Side-chain changes in a minibinder against a bacterial CinA domain

The target was a bacterial CinA C-terminal domain-containing protein, possibly just one domain of it, with this sequence: MKGSNDTKLEKIIGDLLLEKKLTLGTAESCTGGLIAKRITDISGSSEYFLGSVVAYDNSVKEKVLGVSGDTLLKFGAVSEETALAMAHGANKLLRTDFALASTGIAGPGGGTESKPVGLVYISLVGQNISICNKCLFLGNRDEIRRRSATLALNLLKRSLEKI

The site comprised a strand, the loop following it and neighbouring helices, where hydrophobic side chains lay among several arginines. The binder had 73 residues and started as: MKLRIYKRGDWKIAIVENDDGNIRVVLFDENFEVDEDDHDFFKDMMEDPSPEESERGIEFARKMGIEIEEINQ

The predicted pose of the binder on its target:
């Protein structure tokens, strides 16, 4: 029962999308559906949320979201280029006004020196907006995934407030 | 809540301390628009960190040359 100080982030986003008559879709890798879950926690979210692709394997990024094999080879699945391609893919596939994407290394394994555990890219596309944020979270797997979902929702909120 | 943002290399390092004294450290790329007045943005990022998460954040910040007040709680 928290709002803006009391009102949940997800409710604020839903209200903005409804007011502006905009739709949303998501493409999730490391967050595993958490962004979609949090959006759908709001009763009535089907009015603005059209769907999600959980693209956990690279083949799903390619076949469903249209991320090019060249992008995945050159930049890897955890990269700005892939995050933007995933968001564009979801935006096109789901025919939404906006799409969020997430890709990253939730751990505990899978990190390297150049791409450590906790590295996450969050992207937002639509309405002539194309933004990607690179972040590093210093928690465990669950914390990294939850923080990533929160960052994605905050990026969307901030962008909606500007239009 | 106390929020400080430091620049180190290609990162902005946000150090967020809640009212209980627990610390979370989050890194954003240098171009991410965030500053020390973005309390509402970070409020939702502040699920109560465990003592272990807080300790890891402090250790990381120290490796990056950031001095954090000692936790006495």

None of these binders was made or tested, so all structures and binding effects are predictions. Each variant was built on the running best, meaning the best design up to that point. Residues numbered above 100 belong to the target, and the others are the binder's unless stated otherwise.

Carrying Phe28 to Glu and Glu53 to Asn, the binder was predicted to bind far more weakly than the starting design, which stayed the running best. Phe28, on the third strand, had rested against Cys135 and Leu151, while Glu53, on the second helix, had formed a salt bridge with Arg147. The variant could not be placed reliably on the target. Putting a charge against a hydrophobic patch and removing a charge pair were both plausible causes.

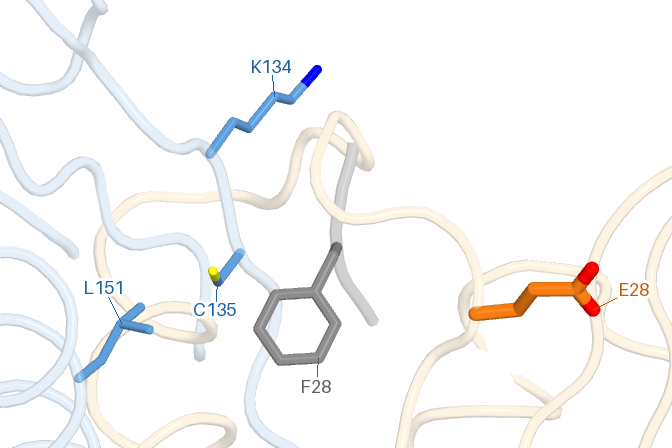
Phe28 to Glu is overlaid on the earlier pose near Lys134, Cys135 and Leu151, with the old side chain gray, the new one orange and target residues blue. Each close-up shows one of several predicted models, with close polar atoms joined by dashes; the text follows the consensus of the predictions, so the two can differ.

After Glu47 to Ser and Ile71 to Leu, both in loops, predicted binding improved. Glu47 had made salt bridges with Arg146 and Arg147, whereas Ser47 hydrogen-bonded to Arg147 through its backbone. Position 71 had no lasting target contact with either side chain. The contacts did not explain why giving up salt bridges should help. Both changes were carried forward.

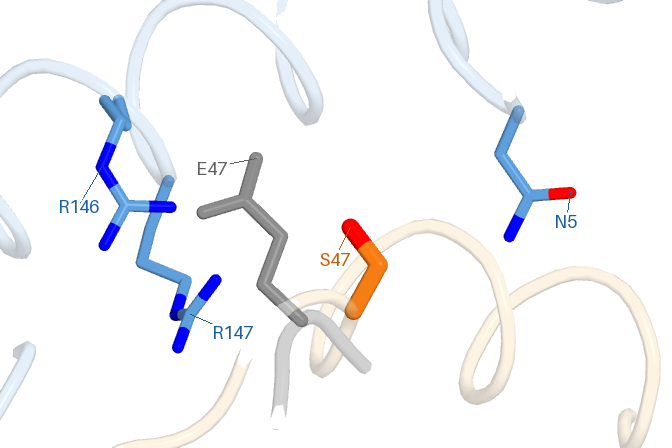
Glu47 to Ser is shown with the target's Asn5, Arg146 and Arg147.

The binder was then changed by Arg56 to Lys and Leu71 back to Ile, with essentially no net effect on modelled binding. On the second helix, Arg56 had hydrogen-bonded to the backbone of Gly139, while Lys56 leaned on Leu138 instead. Position 71 remained out of steady contact. One long, positive side chain may have stood in for another, and the running best was retained.

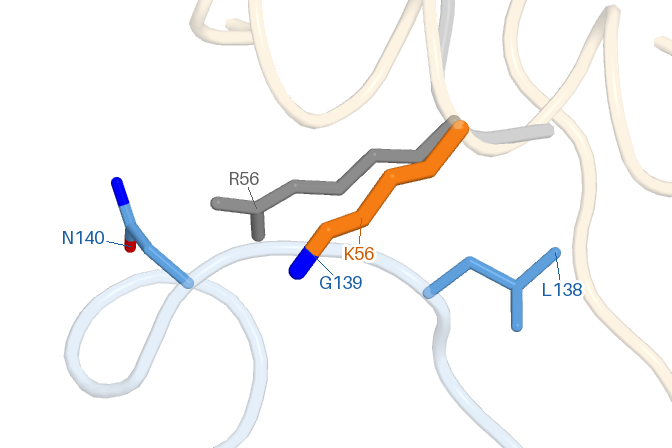
Arg56 to Lys is shown beside the target's Leu138, Gly139 and Asn140.

As a result of Asp29 to Ser and Gly57 to Pro, predicted affinity decreased, and neither was kept. In its loop, Ser29 preserved the backbone pairing with Lys134 but lost the aspartate's additional hydrogen bond to that residue's backbone. Pro57 pressed on Leu138, which glycine had only grazed, but the Glu53 salt bridge to Arg147 disappeared as nearby contacts rearranged. Proline lacks the backbone NH that a helix relies on, so it may have distorted the second helix.

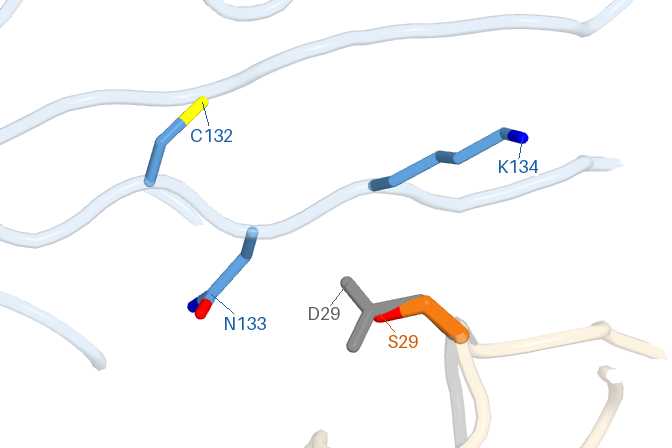
Asp29 to Ser is shown with the target's Cys132, Asn133 and Lys134.

With Trp11 to Ile and Glu53 to Trp, the computed interaction was far weaker than that of the running best. Trp11, on the second strand, had lain across Lys134, Cys135 and Leu136, and Glu53 had paired with Arg147. No dependable bound arrangement emerged, and the variant was dropped. Isoleucine probably could not cover as much of the strand, and tryptophan offered the arginine no opposite charge.

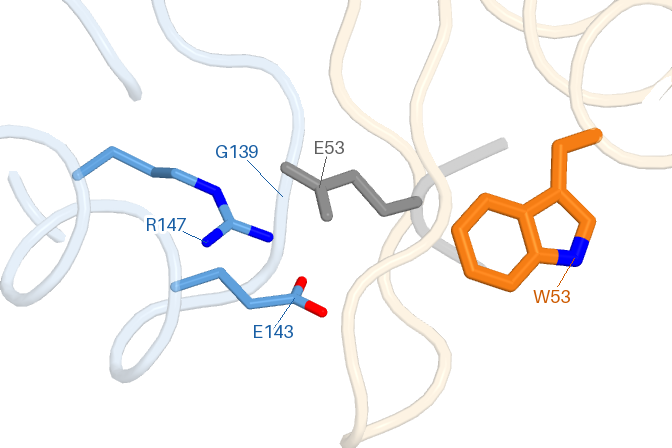
Glu53 to Trp is overlaid on the earlier pose near the target's Gly139, Glu143 and Arg147.

Following Leu27 to Tyr and Glu33 to Gln, predicted binding was greatly reduced, and both were discarded. On the third strand, Tyr27 kept leucine's backbone pairing with Leu136 and its packing against Leu136 and Leu138. The loop residue Glu33 had made a salt bridge to Lys162 and a backbone hydrogen bond to Arg158, but Gln33 merely brushed Arg158. The lost charge was the more visible problem, although the larger ring at 27 could also have contributed.

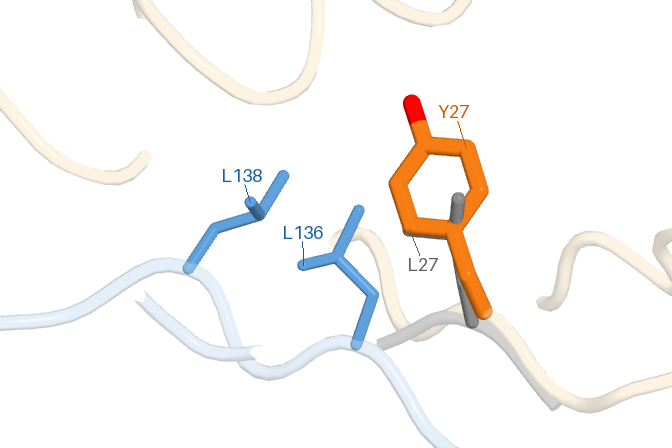
Leu27 to Tyr is shown against the target's Leu136 and Leu138.

The next changes were Phe28 to Ala and Met46 to Leu, and what followed was a large predicted enhancement of binding. Phe28 had packed against Cys135, whereas Ala28 only skimmed Lys134 and Cys135. On the first helix, Leu46 gave up methionine's faint contact with Arg147. The gains lay elsewhere: Asp29 settled against Asn133, and Asn31 formed hydrogen bonds with Cys132 and Asn133, although Val25, Val26 and Phe32 each lost some packing. Removing the bulky ring may have let this loop fit the target strand better, but neither change was tried alone. This variant became the running best.

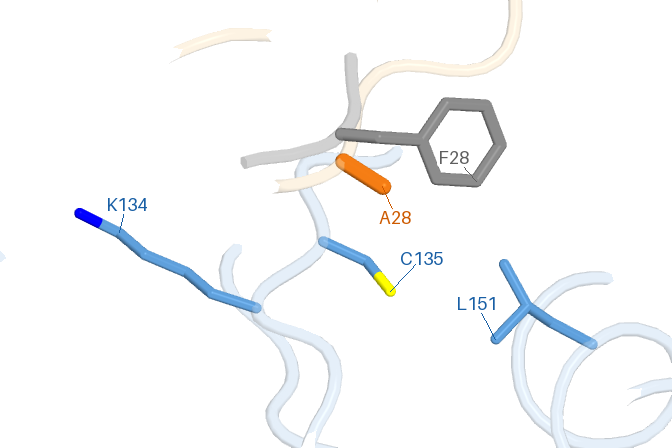
Phe28 to Ala is shown with the target's Lys134, Cys135 and Leu151.

With Val25 to Ala and Asp48 to Glu, expected affinity fell sharply, so neither was adopted. The loop residue Asp48 had packed against Arg146 and formed a salt bridge with it, while Glu48 only just reached Glu143. On the third strand, Ala25 made a glancing contact with Leu138 that valine had lacked, but Leu27 lost its hold on that residue. The longer acid may have fitted poorly, and alanine, a poorer strand former than valine, may have loosened the binder's sheet.

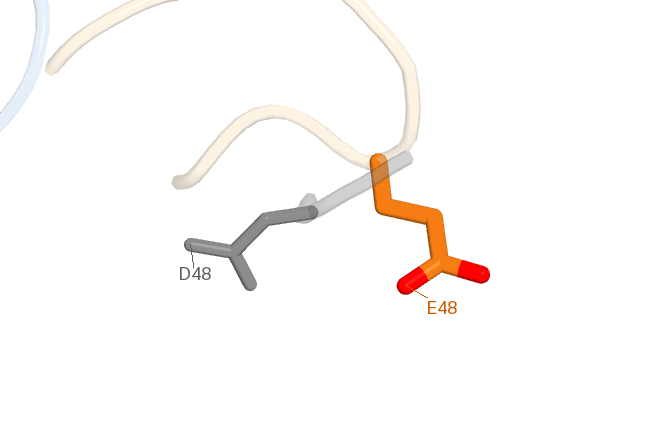
Asp48 to Glu is shown with the old binder overlaid on the new pose.

Carrying Arg56 to Gln and Gly57 to Ala, the binder formed a weaker predicted interaction than the running best, which stood. In that design, Arg56 lay against Leu138 and hydrogen-bonded to its backbone. Gln56 only grazed Leu138 and Gly139, and Ala57 touched Leu138 as lightly as glycine had. Leu27 and Glu53 also lost packing there, suggesting a looser fit around this target loop.

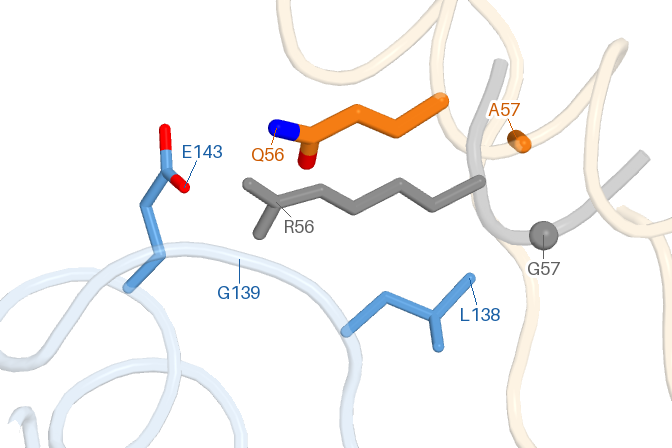
Arg56 to Gln and Gly57 to Ala are shown near the target's Leu138, Gly139 and Glu143.

After Asp48 to Glu together with Arg56 to Gln, modelled binding was much reduced, and the pair was set aside. Glu48 retained the salt bridge to Arg146 but not the packing. Gln56 hydrogen-bonded to the backbone of Gly139, in place of arginine's bond and packing at Leu138. Both positions still had polar partners, so close fit seemed to matter as well.

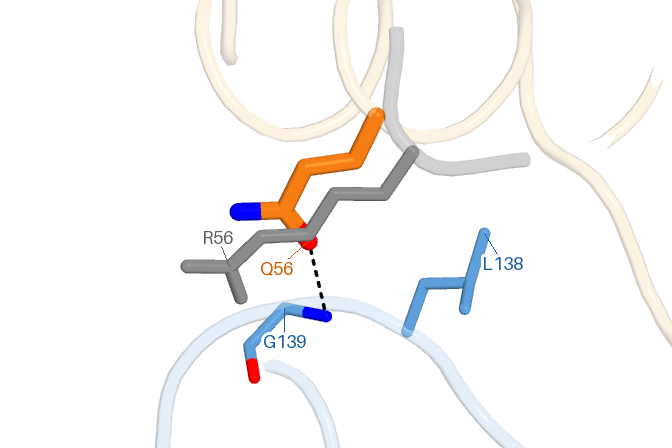
Arg56 to Gln is shown with the target's Leu138 and Gly139.

The binder was next changed by Phe32 to Tyr and Arg56 to Gln, and the prediction was a severe impairment of binding. The loop residue Phe32 had rested on Leu151. Tyr32 kept that contact, added packing against Asn133 and hydrogen-bonded to Asn154, while Gln56 again traded Leu138 for the Gly139 backbone. However, Asn31 lost its bonds to the target strand, and Glu33 its backbone bond to Arg158. Accommodating the hydroxyl may have disturbed the surrounding loop. Neither change was kept.

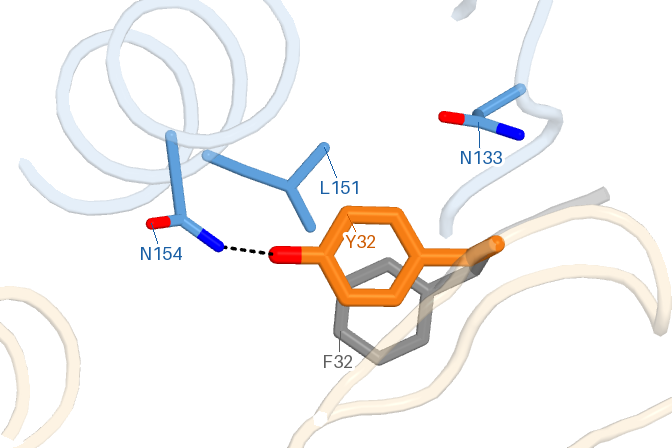
Phe32 to Tyr is shown with the target's Asn133, Leu151 and Asn154.

As a result of Val25 to Ala and Phe32 to Tyr, computed affinity dropped steeply, leaving the running best in place. Position 25 had no persistent target contact before or after. Tyr32 reached beyond Leu151 to Asn133 and Arg158, hydrogen-bonding to the latter. The binder shifted, gaining backbone hydrogen bonds to Glu143 and Arg147 but losing the Leu27 contact with Leu138 and the Asn31 bond to Asn133. The new contacts apparently did not make up for those they displaced.

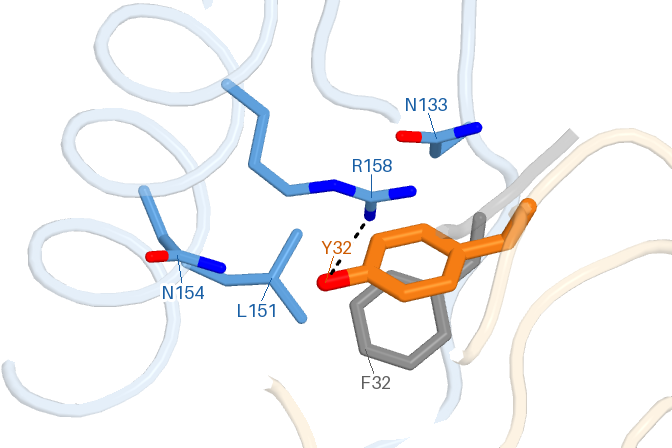
Phe32 to Tyr is shown among the target's Asn133, Leu151, Asn154 and Arg158.

Bearing Phe32 to Tyr and Phe60 to Leu, the binder was expected to bind far more weakly than the running best and was not taken further. Phe32 had covered Leu151, and Phe60, on the second helix, had covered Leu138. The variant's placement was too uncertain to read new contacts from. A more polar ring and a smaller side chain might have compromised both hydrophobic patches.

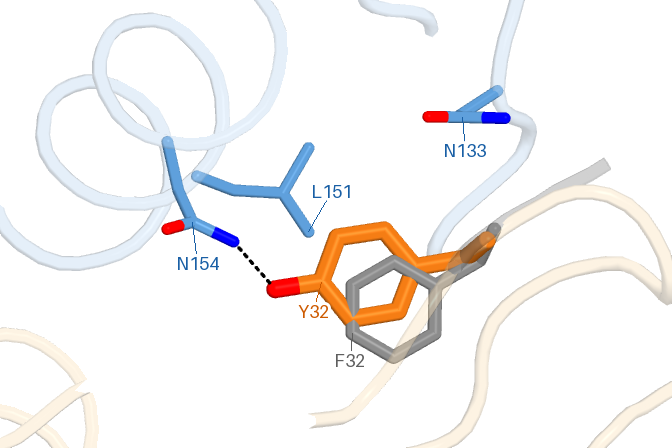
Phe32 to Tyr is shown beside the target's Asn133, Leu151 and Asn154.

After Phe32 to Tyr with Asp48 to Glu, predicted binding was heavily reduced, and this pair was also dropped. The original residues had engaged Leu151 and Arg146 from separate loops, but no trustworthy complex emerged for their replacements. Each change added only a hydroxyl or a methylene group, which suggested that at least one site had little tolerance for altered shape or polarity.

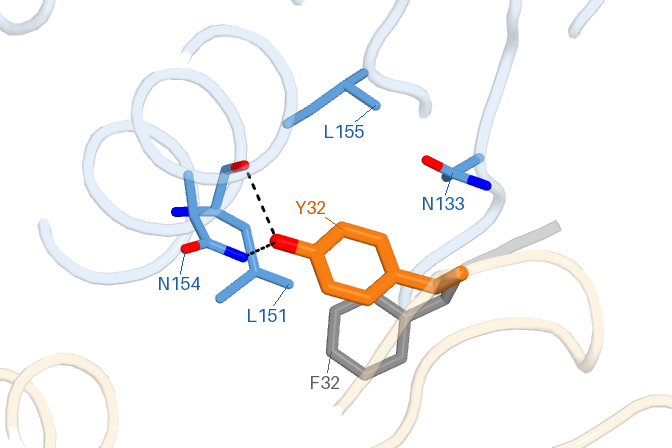
Phe32 to Tyr is shown with the target's Asn133, Leu151, Asn154 and Leu155.

The binder was changed by Lys43 to Ile and Arg56 to Gln, and a large loss of modelled binding followed. Lys43, on the first helix, had hydrogen-bonded to the backbone of the target's Asn5, and Arg56 to that of Leu138. The variant found no clear position on the target and was discarded. An isoleucine side chain cannot donate a hydrogen bond and glutamine lacks arginine's reach, so either could have been responsible.

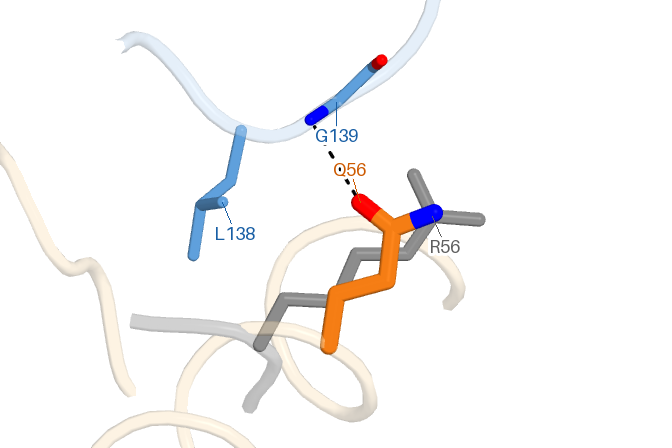
Arg56 to Gln is shown near the target's Leu138 and Gly139.

With Asp48 to Tyr and Glu53 to Asn, predicted affinity decreased greatly, and the running best was unchanged. These acids had paired with Arg146 and Arg147, respectively. New contacts could not be assigned with confidence, but two neutral replacements would have been a poorer electrostatic match for the adjacent arginines.

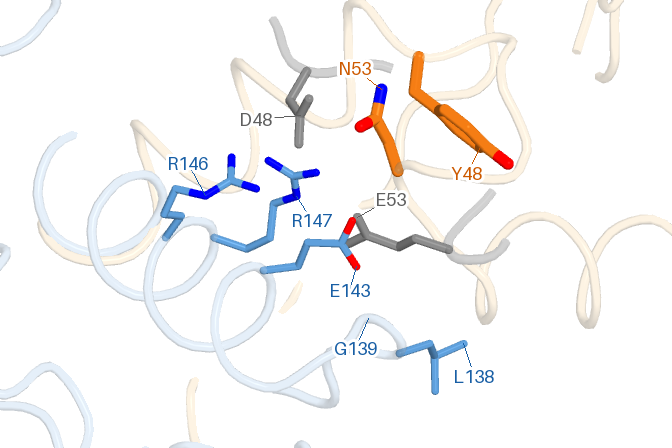
Asp48 to Tyr and Glu53 to Asn are overlaid on the earlier pose near the target's Leu138, Gly139, Glu143, Arg146 and Arg147.

Carrying Arg24 to Glu and Phe32 to Leu, the binder formed a far weaker computed interaction than the running best. On the third strand, Arg24 had sat near the like charge of Arg147, and Glu24 turned this into a salt bridge. Leu32, however, lost the packing against Leu151 and scarcely reached Asn133. Leu27 also came away from Leu138, and Asp40 from the target's Leu9 and Ile12. Lost packing may have outweighed the new charge pair, and neither change was kept.

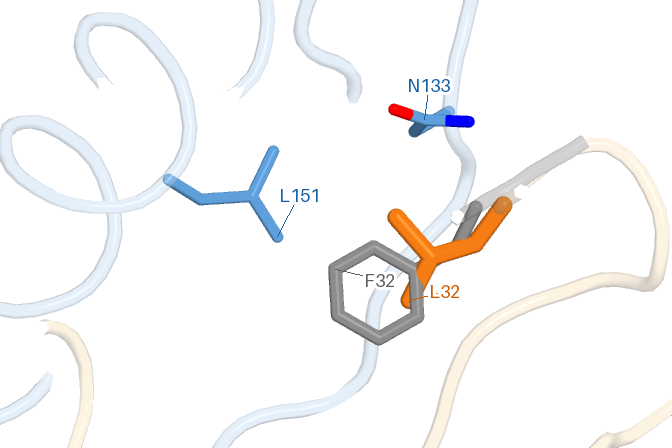
Phe32 to Leu is shown with the target's Asn133 and Leu151.

The best design overall carried Phe28 to Ala, Met46 to Leu, Glu47 to Ser and Ile71 to Leu. It was predicted to bind far better than the start, with a confidently modelled interface, and its sequence was: MKLRIYKRGDWKIAIVENDDGNIRVVLADENFEVDEDDHDFFKDMLSDPSPEESERGIEFARKMGIEIEELNQ

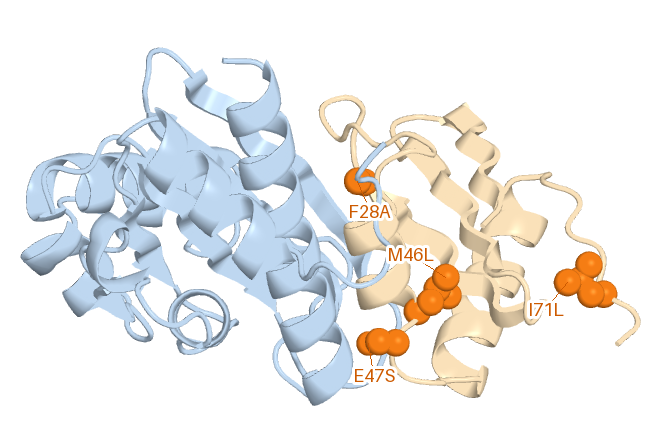
The final complex is shown with the target pale blue, the binder pale orange and the side chains that differ from the start as orange spheres.

The predictions favored a binder that followed the target strand closely, with Leu27 and Asp29 pairing backbone to backbone with Leu136 and Lys134, Asn31 bonding to Cys132 and Asn133, and the broad Trp11 ring covering Cys135 and Leu136. A small residue at 28 was favored in combination with leucine at 46, as was serine at 47 with leucine at 71. Hydrophobic packing came from Phe32 on Leu151 and from Leu27 and Phe60 on Leu138, beside a long, positive side chain at 56.

Around that core, the predictions favored acids facing the target's basic residues: Asp48 for Arg146, Glu53 for Arg147, and Glu33, Asp35 and Asp38 for the cluster of Lys157, Arg158 and Lys162. They disfavored every variant that replaced Phe32, Asp48 or Glu53, shortened Val25, enlarged Gly57 or put glutamine at 56. Because changes always came in pairs, these preferences remained inferences, but the pattern argued against trading an existing close fit for an extra hydrogen bond or salt bridge.